# Fitting a minibinder to an exposed strand of RimM

An exposed β-strand offers a binder backbone hydrogen bonds, but water can satisfy those too. The chemical problem is to pair with the strand while also suiting the greasy and charged side chains around it. The target here was ribosome maturation factor RimM from Gammaproteobacteria, and the binder was a 73-residue miniprotein. All structures and outcomes below were computed, and none came from experiment.

Target sequence: MADRIVVGKVRSPYGIRGWVWMDSFTDNPASVFEWLPWILTREADRLGRGIAVEQIETAPEIWRVRNKGYVVKLVGFSDRASVEALVNCLIEVGKSHLPQLSCDEFYWRDLEGCRVETVNKRVLGVVKQVIQTGANDVLVVRGDTDSIDQKERLVPFTRKTVPNIDLPKRLIRVDWDPDFL

Starting binder: QNKIFREQNEKFEYTLTVIIRGGRTSLYFTAHALIEDEGEDEEEESEEFKKEREEYRKIFLEKAKKWLEELSQ

Modelled complex:
């Protein structure tokens, strides 16, 4: 009876201060860092072979992309010797993440329907959908009768362009020129 | 059921993940480094980069506390 799924694998140590290389097995590889906590297990133990190894609960403290994959500092591990014991462990997360593992549309659904105004309080409309482009997401904002016009605009979803999101009020502020499309 | 609060500056994106399960609440603070550290390819994190990350973590924590208070209402 397994209440967890495999979403990645610990690879070699990276440096001497508790960082490791890791593989993500998810469609959106960075999503694994949002699914917490992580349970590290030996592959043999999962298949019921050999002597059971302790399951270790941990989480990413900081991670970043390198050209060959991901490196992560694991909570509770501060030296190379301690993470060498983790090499080839599987990374498991609870099955409660299953809908989120198929896509990240849960938090994009929170943006759909939000009202969009510029920082100068010009009303651009409502978020119709969020398009994932691989580099940054794009908000599709459609004007309505309460907007400056009824045009559809593509607004980059970046920290520079979208400085403020107030989900309780269903409002997104954008630093965006309304005359761009 | 997870709730997420996320903020960033030019170098770091911090995420607070709140997990409520069986009457227990777990909080996880995770940083994503958005830019390259000046160190060599094999260097985990320079002392300067770590200091900057820890300074921003404090700023992030104050905002996260306000967000948590709003959730409890």
């Amino acid at each position: 009876m397994a209440d967890r799924i495999v979403v990645g694998k610990v690879r070699s140590p990276y440096g001497i201060r508790g960082w490791v290389w890791m593989d993500s097995f998810t469609d959106n590889p960075a999503s694994v860092f949002e699914w917490l906590p992580w349970i590290l297990t030996r592959e043999a133990d999962r298949l019921g072979r050999g002597i059971a190894v302790e399951q270790i609960e941990t989480a990413p403290e900081i991670w970043r992309v390198r050209n060959k994959g991901y490196v992560v500092k694991l909570v509770g591990f501060s030296d190379r010797a301690s993470v060498e014991a983790l090499v080839n462990c599987l990374i498991e997360v609870g099955k409660s993440h299953l809908p989120q593992l198929s896509c990240d549309e849960f938090y994009w659904r929170d943006l759909e329907g939000c009202r969009v105004e510029t920082v100068n309080k010009r009303v651009l409309g409502v978020v119709k959908q969020v398009i994932q482009t691989g580099a940054n997401d794009v908000l599709v904002v459609r004007g309505d009768t309460d907007s400056i016009d009824q045009k559809e605009r593509l607004v980059p979803f970046t920290r520079k362009t979208v400085p403020n999101i107030d989900l309780p009020k269903r409002l997104i502020r954008v630093d965006w020129d309304p005359d761009f499309l | 059921q997870n709730k997420i609060f996320r903020e960033q500056n030019e170098k770091f994106e911090y995420t607070l993940t709140v997990i409520i399960r069986g009457g227990r609440t777990s909080l996880y603070f995770t940083a994503h480094a958005l830019i390259e550290d000046e160190g060599e390819d094999e260097e985990e994190e320079s002392e300067e980069f770590k200091k900057e990350r820890e300074e921003y973590r404090k700023i992030f924590l104050e905002k996260a506390k306000k967000w948590l208070e709003e959730l409890s209402q």

The binder's third strand paired with target Glu61 and Trp63, and its next loop, rich in acids, lay near target Arg17, Arg64 and Arg66. In each round, a script made substitutions in the best design so far, called the reference, which was initially the starting binder.

## Round 1

Binder Asn2, which grazed target His97, became Tyr, and Glu44 became Lys. Glu44 had rested against target Tyr14, Gly15, Arg17 and Trp19 and hydrogen-bonded to the backbone of Ile16 and Arg17.

This mutant should bind RimM far less avidly than the reference, according to the prediction. No reliable pose emerged. A positive charge beside target Arg17 was a plausible cause, although Tyr2 may have contributed.

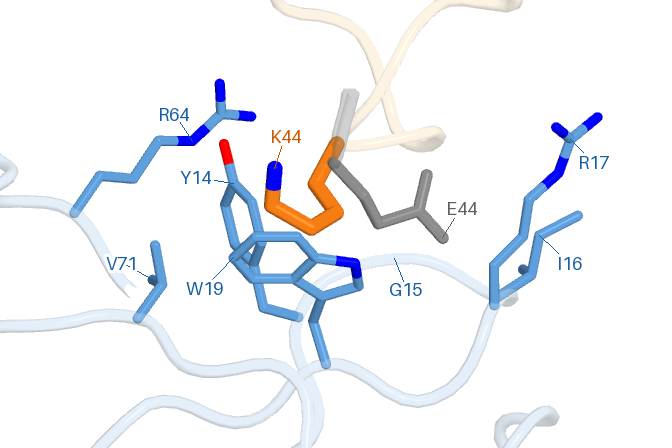
Binder Glu44 to Lys near target Tyr14, Arg17 and Trp19, with the old side chain gray, the new one orange and target residues blue. Here and below, any dashes link polar atoms that lie close in one sampled model; the text goes by what most predictions agree on, which may be fewer bonds.

## Round 2

Binder Arg6 to Glu came with Asp37 to Gln. The original residues formed salt bridges with target Glu34 and Arg64, respectively.

Per the model, the pair probably impaired recognition severely, and the binder's placement became uncertain. One substitution would set acid against acid, while the other removed a charge that complemented arginine.

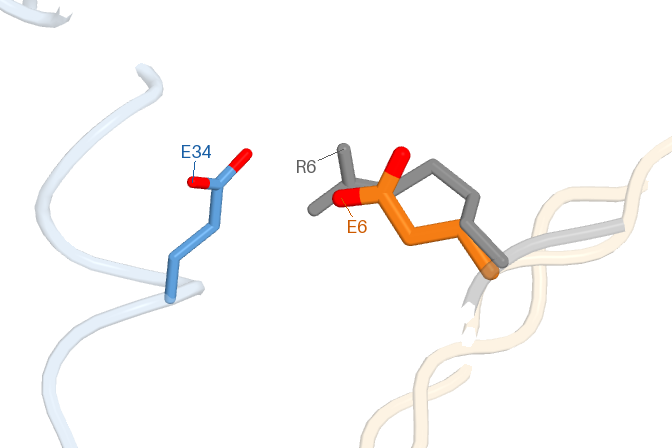
Binder Arg6 to Glu beside target Glu34, with the designs superposed.

## Round 3

Binder Thr30, which lay against target Pro60 and hydrogen-bonded to its backbone, became Pro. Glu44, at the target's Tyr14 to Trp19 loop, became Leu.

Applied to the reference, these substitutions strongly disfavored predicted binding and left no dependable pose. Proline lacks a hydroxyl and fits poorly in strands, and leucine cannot accept glutamate's hydrogen bonds. Either could have been responsible.

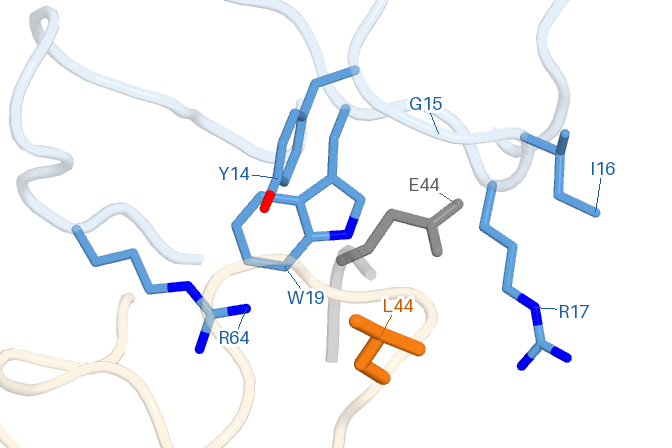
Binder Glu44 to Leu near target Tyr14, Arg17 and Trp19, with the designs superposed.

## Round 4

Glu44 to Leu, again facing the target loop around Arg17, was paired with Arg6 to Phe, at the binder's salt bridge to target Glu34.

The mutant was expected to bind much less avidly than the reference. The model could not place it with confidence, perhaps because hydrophobic side chains now faced polar partners at both sites.

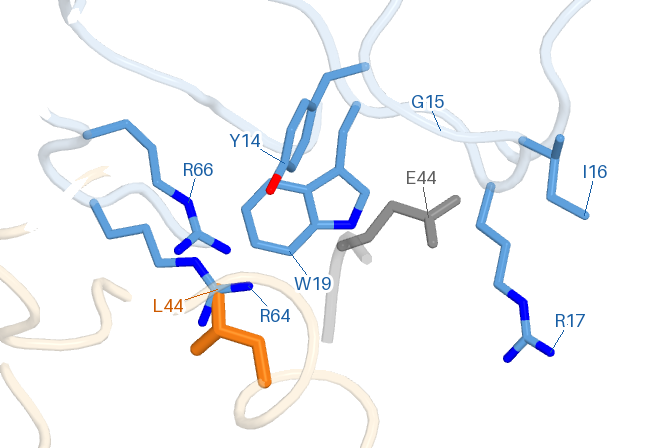
Superposed view of binder Glu44 to Leu among target Tyr14, Arg17, Trp19 and Arg64.

## Round 5

Binder Asp37, the partner of target Arg64, was lengthened to Glu, while Glu44, next to target Arg17, became Arg.

The model indicated that this pair probably impaired recognition, though less drastically than the earlier pairs. The pose was again uncertain. Since position 37 kept its charge, the charge reversal at 44 was the likelier cause.

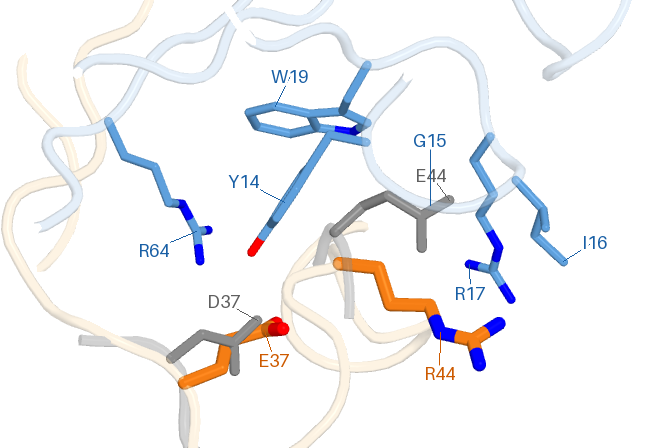
Binder Glu44 to Arg and Asp37 to Glu, with target Arg17, Trp19 and Arg64.

## Round 6

Binder Arg6, paired with target Glu34, became Met. Glu7, which had no persistent target contact, became Ile.

Together they heavily disfavored binding in the prediction, and no trustworthy pose resulted. Methionine is long but uncharged, so loss of the salt bridge offered one explanation, though an effect of Ile7 could not be excluded.

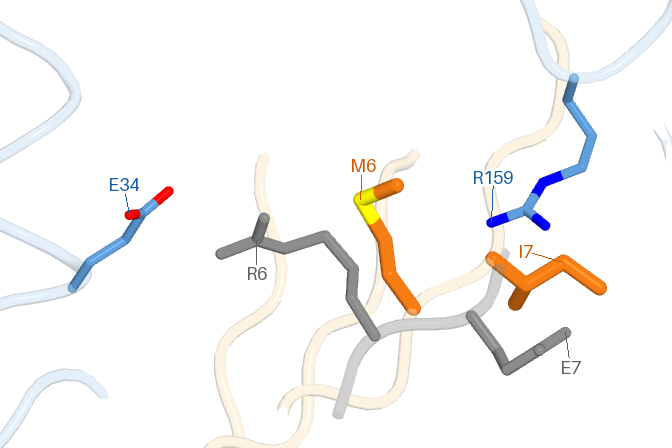
Binder Arg6 to Met and Glu7 to Ile, superposed near target Glu34 and Arg159.

## Round 7

Binder Ala33 to Glu was combined with Glu43 to Asp. Ala33 paired with the backbone of target Trp63 and touched Arg64, while Glu43 used its backbone to hydrogen-bond with target Tyr14, Arg64 and Arg66.

This mutant should bind more avidly than the reference, the model predicted, and it became the new reference. Glu33 kept alanine's contacts and added a salt bridge to Arg64. Asp43 settled against target Gly15, Arg17 and Trp19, with backbone hydrogen-bond partners at Ile16 and Arg17 and a salt bridge to Arg17, while binder Glu44 left Tyr14 and Gly15. Better pairing of acids with arginines probably helped, but the credit could not be divided.

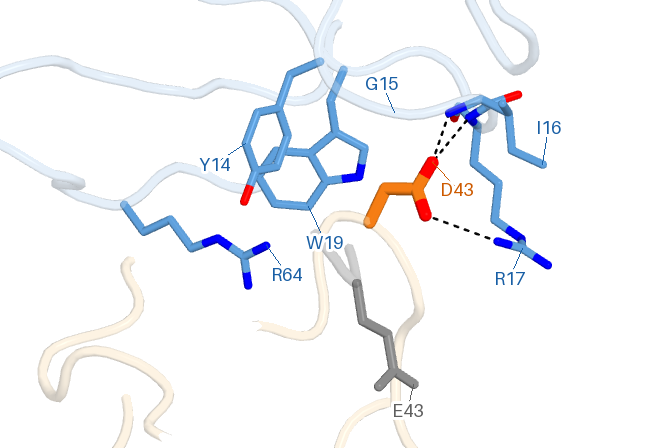
Binder Glu43 to Asp near target Gly15, Arg17 and Trp19, with the designs superposed.

## Round 8

Binder Phe29 became Glu, and Glu36 became Lys. Phe29 had only brushed target Pro60 and Glu61, and Glu36 had brushed Arg66.

Per the model, recognition probably suffered greatly, and the pose could not be resolved. Such light contacts explained little, although each new charge may have met a like charge on the target.

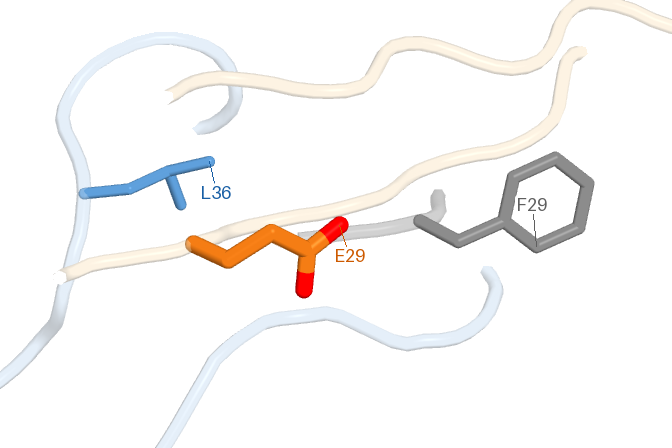
Superposed view of binder Phe29 to Glu, with target Leu36.

## Round 9

Binder Thr30 and Ala31 both became Leu. Thr30 hydrogen-bonded to target Pro60, and Ala31 paired with the backbone of Glu61 and Trp63.

Applied to the reference, the double substitution sharply disfavored predicted binding, with no convincing pose. Losing the threonine hydroxyl may have mattered, as may leucine's shape at either position.

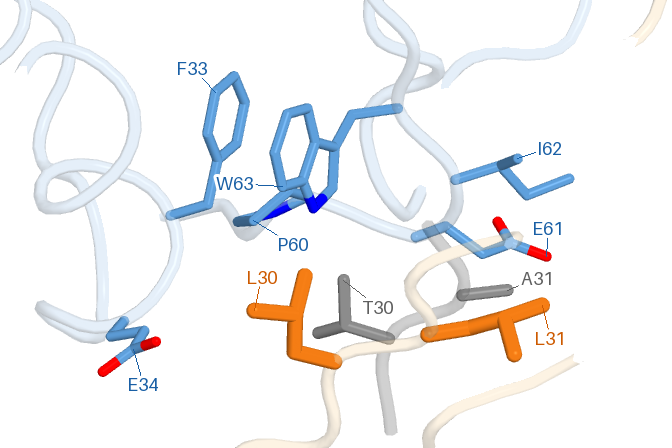
Binder Thr30 to Leu and Ala31 to Leu, superposed along target Pro60 to Trp63.

## Round 10

Binder Arg6, bridged to target Glu34, became Lys. Tyr28, which nestled against target Leu36, Pro37 and Ala59, became Glu.

The mutant was predicted to bind far less avidly than the reference and had no well-defined pose. Lysine preserved the charge, so suspicion fell mainly on replacing an aromatic ring with an acid on a hydrophobic patch.

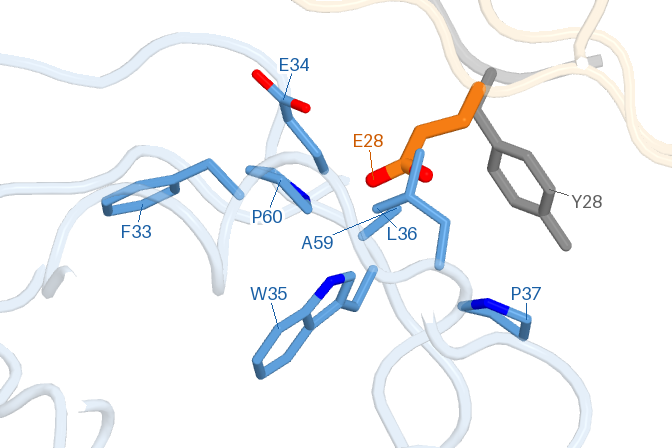
Binder Tyr28 to Glu at target Leu36, Pro37 and Ala59, with the designs superposed.

## Round 11

Binder Ala31 to Ile was made alone. The alanine's backbone hydrogen-bonded to target Glu61 and Trp63.

Per the model, this substitution probably enhanced recognition, and it was carried forward. Ile31 kept the backbone pairing and packed against target Ile62. As the pose shifted, binder Glu33 reached Ile62, Glu36 met Val65 and Asp37 bridged to Arg64, although Glu42 and Asp43 gave up some contacts. Isoleucine's β-branched shape favors strands, and it probably both steadied the pairing and covered hydrophobic surface.

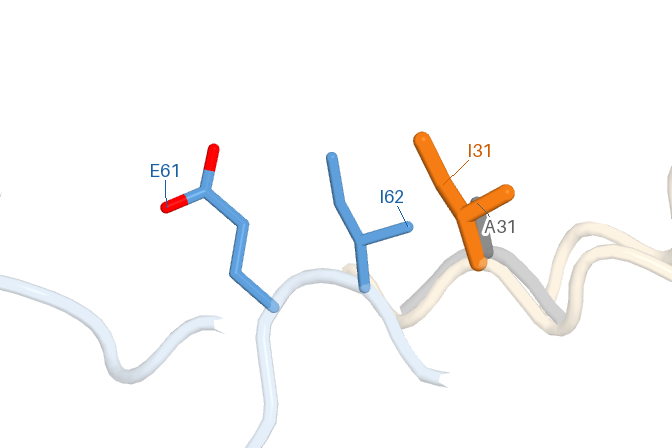
Binder Ala31 to Ile beside target Glu61 and Ile62.

## Round 12

Binder Asn2, which skimmed target His97, became Gln. The binder's own Tyr14, with no lasting target contact, became Phe.

Applied together, they favored predicted binding, and both entered the reference. The pose shifted, but Gln2 only grazed target Glu34 and His97, and Phe14 still had no steady partner. The contacts did not explain the gain.

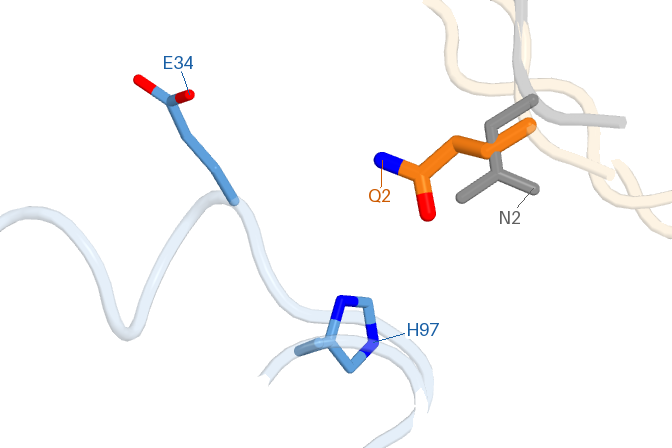
Binder Asn2 to Gln near target Glu34 and His97.

## Round 13

Binder Thr30 to Pro was combined with His32 to Arg. Thr30 hydrogen-bonded to target Pro60, and His32 leaned on Trp63.

By the prediction, this mutant should bind much less avidly than the reference. It found no reliable placement. Proline may have distorted the pairing strand, and arginine would have brought positive charge near target Arg64.

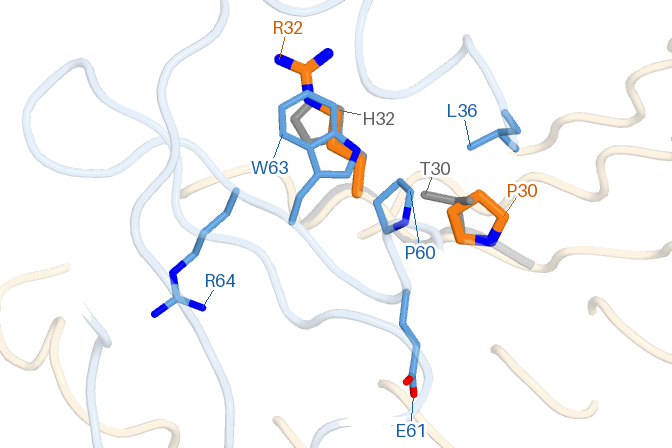
Binder Thr30 to Pro and His32 to Arg, superposed near target Pro60, Trp63 and Arg64.

## Round 14

Binder His32, against target Trp63, became Phe. Gly39, whose backbone hydrogen-bonded to target Arg66 and Asn67, became Leu.

The model suggested that the pair probably impaired recognition badly. Phe32 touched target Trp63, Arg64 and Val65, but Leu39 lost glycine's hydrogen bonds. In the shifted pose, binder Glu36 and Asp37 lost their hold on Val65, the Asp37 salt bridge to Arg64 broke, and binder Arg53 came close to that same arginine. The loop may have needed glycine's flexibility, or Phe32 may have displaced it.

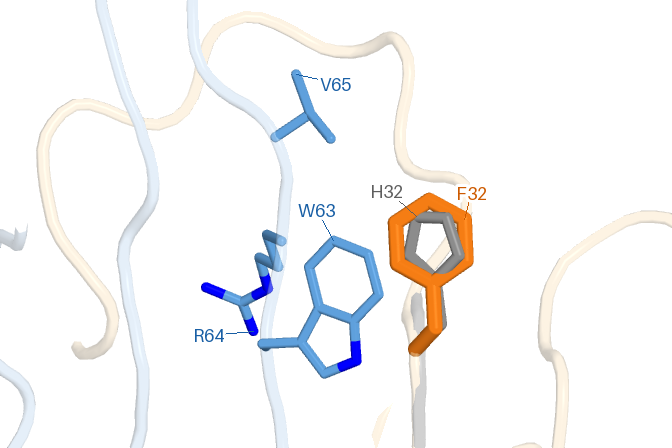
Binder His32 to Phe by target Trp63, Arg64 and Val65, with the designs superposed.

## Round 15

Binder Ile31, which packed against target Ile62 and paired with Glu61 and Trp63, was returned to Ala.

This single substitution strongly disfavored binding in the model. Ala31 retained the backbone pairing but lost Ile62. The pose moved, taking binder Glu36 and Asp37 away from target Val65 and breaking the Asp37 bridge to Arg64. With round 11, this suggested that Ile31 also helped position the downstream loop.

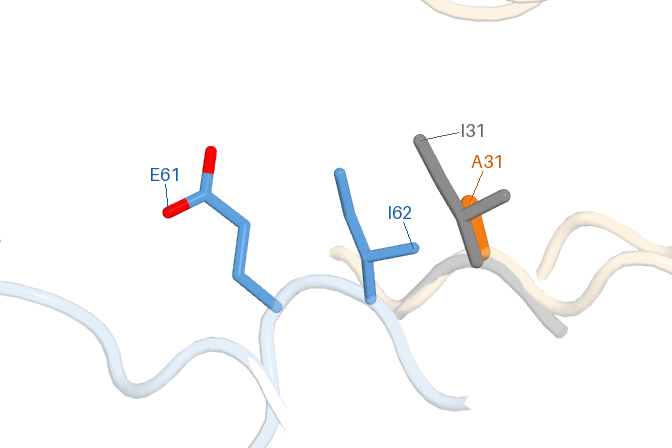
Binder Ile31 to Ala beside target Glu61 and Ile62.

## Round 16

Binder Thr30, at target Pro60, became Glu, and Glu42 became His. Glu42 lay on target Tyr14 and Gly15, hydrogen-bonded to the Gly15 backbone and formed a salt bridge with Arg80.

The mutant was expected to bind far less avidly than the reference, and its pose was indeterminate. His42 would forfeit the negative charge facing Arg80, while Glu30 could not donate threonine's hydrogen bond. Both losses may have counted.

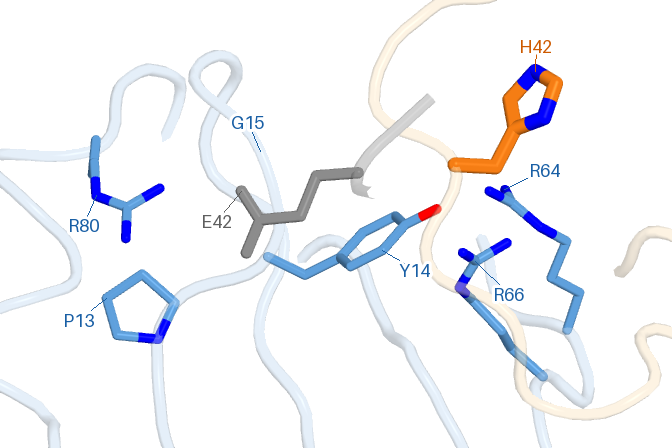
Binder Glu42 to His near target Tyr14, Gly15 and Arg80, with the designs superposed.

## Round 17

Binder Phe29, in glancing contact with target Pro60 and Glu61, became Leu. Glu44, by then salt-bridged to target Arg17, became Asp.

Per the model, these substitutions probably enhanced recognition, and both were kept. Leu29 made the same light contacts and Asp44 preserved the bridge, so the source of the gain was unclear. Unlike earlier replacements at these positions, both conserved the original chemical character.

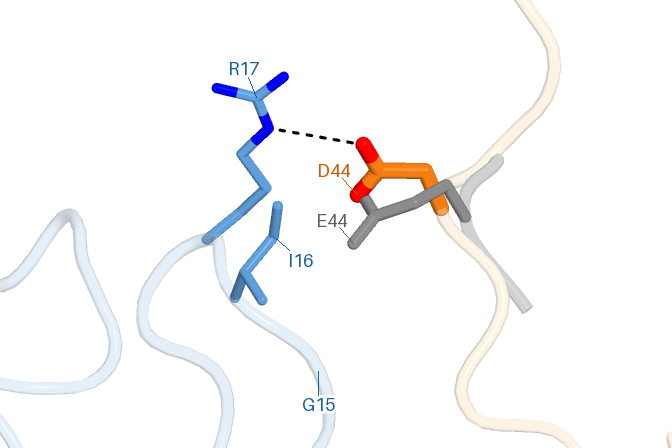
Binder Glu44 to Asp near target Gly15, Ile16 and Arg17.

## Round 18

Binder Arg24, without a steady target contact, became Lys, and Glu33 was returned to Ala. Glu33 touched target Ile62, paired with Trp63 and formed a salt bridge with Arg64.

Applied to the reference, the pair disfavored predicted binding. Ala33 kept the backbone pairing and still touched Arg64, but lost the bridge and the Ile62 contact. The pose shifted, and binder Glu36 and Asp37 again lost their contacts with Val65, along with the Asp37 bridge to Arg64. Since Lys24 stayed clear of the target, removing Glu33 was the likelier cause.

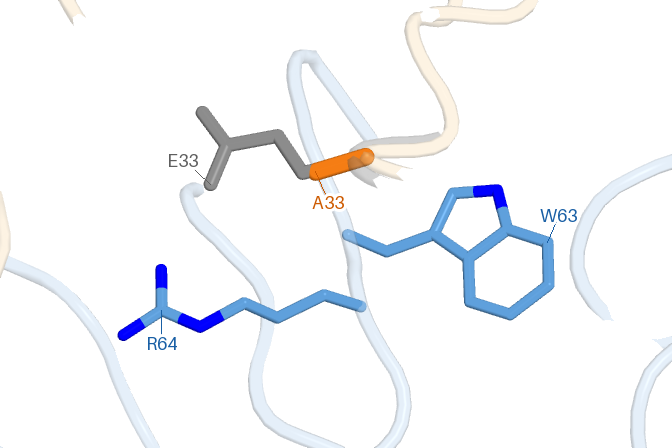
Binder Glu33 to Ala at target Trp63 and Arg64, with the designs superposed.

## The resulting design

The best design was that of round 17, carrying Gln2, Phe14, Leu29, Ile31, Glu33, Asp43 and Asp44. It was predicted to bind far better than the starting binder, with a confidently modelled interface.

Final binder: QQKIFREQNEKFEFTLTVIIRGGRTSLYLTIHELIEDEGEDEDDESEEFKKEREEYRKIFLEKAKKWLEELSQ

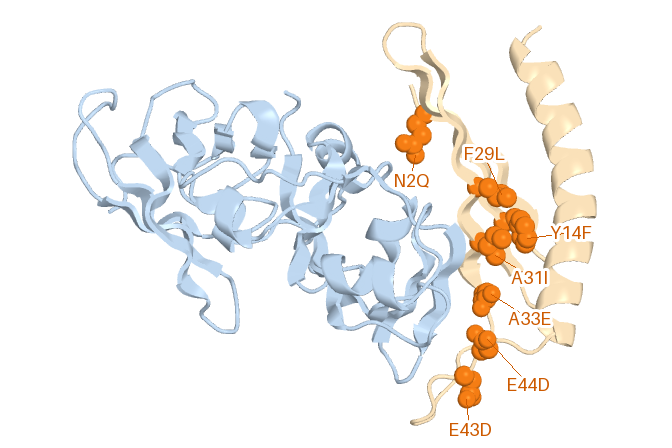
The final complex, with RimM pale blue, the binder pale orange and side chains that differ from the start as orange spheres.

## What RimM wants from a binder

The predictions favored a binder strand paired with target Glu61 and Trp63, with a hydrophobic, β-branched side chain at binder position 31 covering target Ile62. Only this position was tested alone. Around it, the favored designs kept Thr30 hydrogen-bonded to target Pro60, His32 on Trp63, and Thr17, Ile19 and Tyr28 over the hydrophobic patch at Leu36.

They also favored complementary charges. Binder Glu33, Asp37 and Glu45 met target Arg64, Asp37 also met Arg66, Glu42 met Arg80, and Asp44 met Arg17. Gly39 let the loop's backbone reach target Arg66 and Asn67, while binder Arg6 supplied a positive partner for target Glu34.

The predictions argued against shrinking position 31 and, less certainly because those substitutions came in pairs, against replacing Thr30 or Arg6, putting an acid at 28 or 29, or introducing basic or greasy side chains into the acidic loop.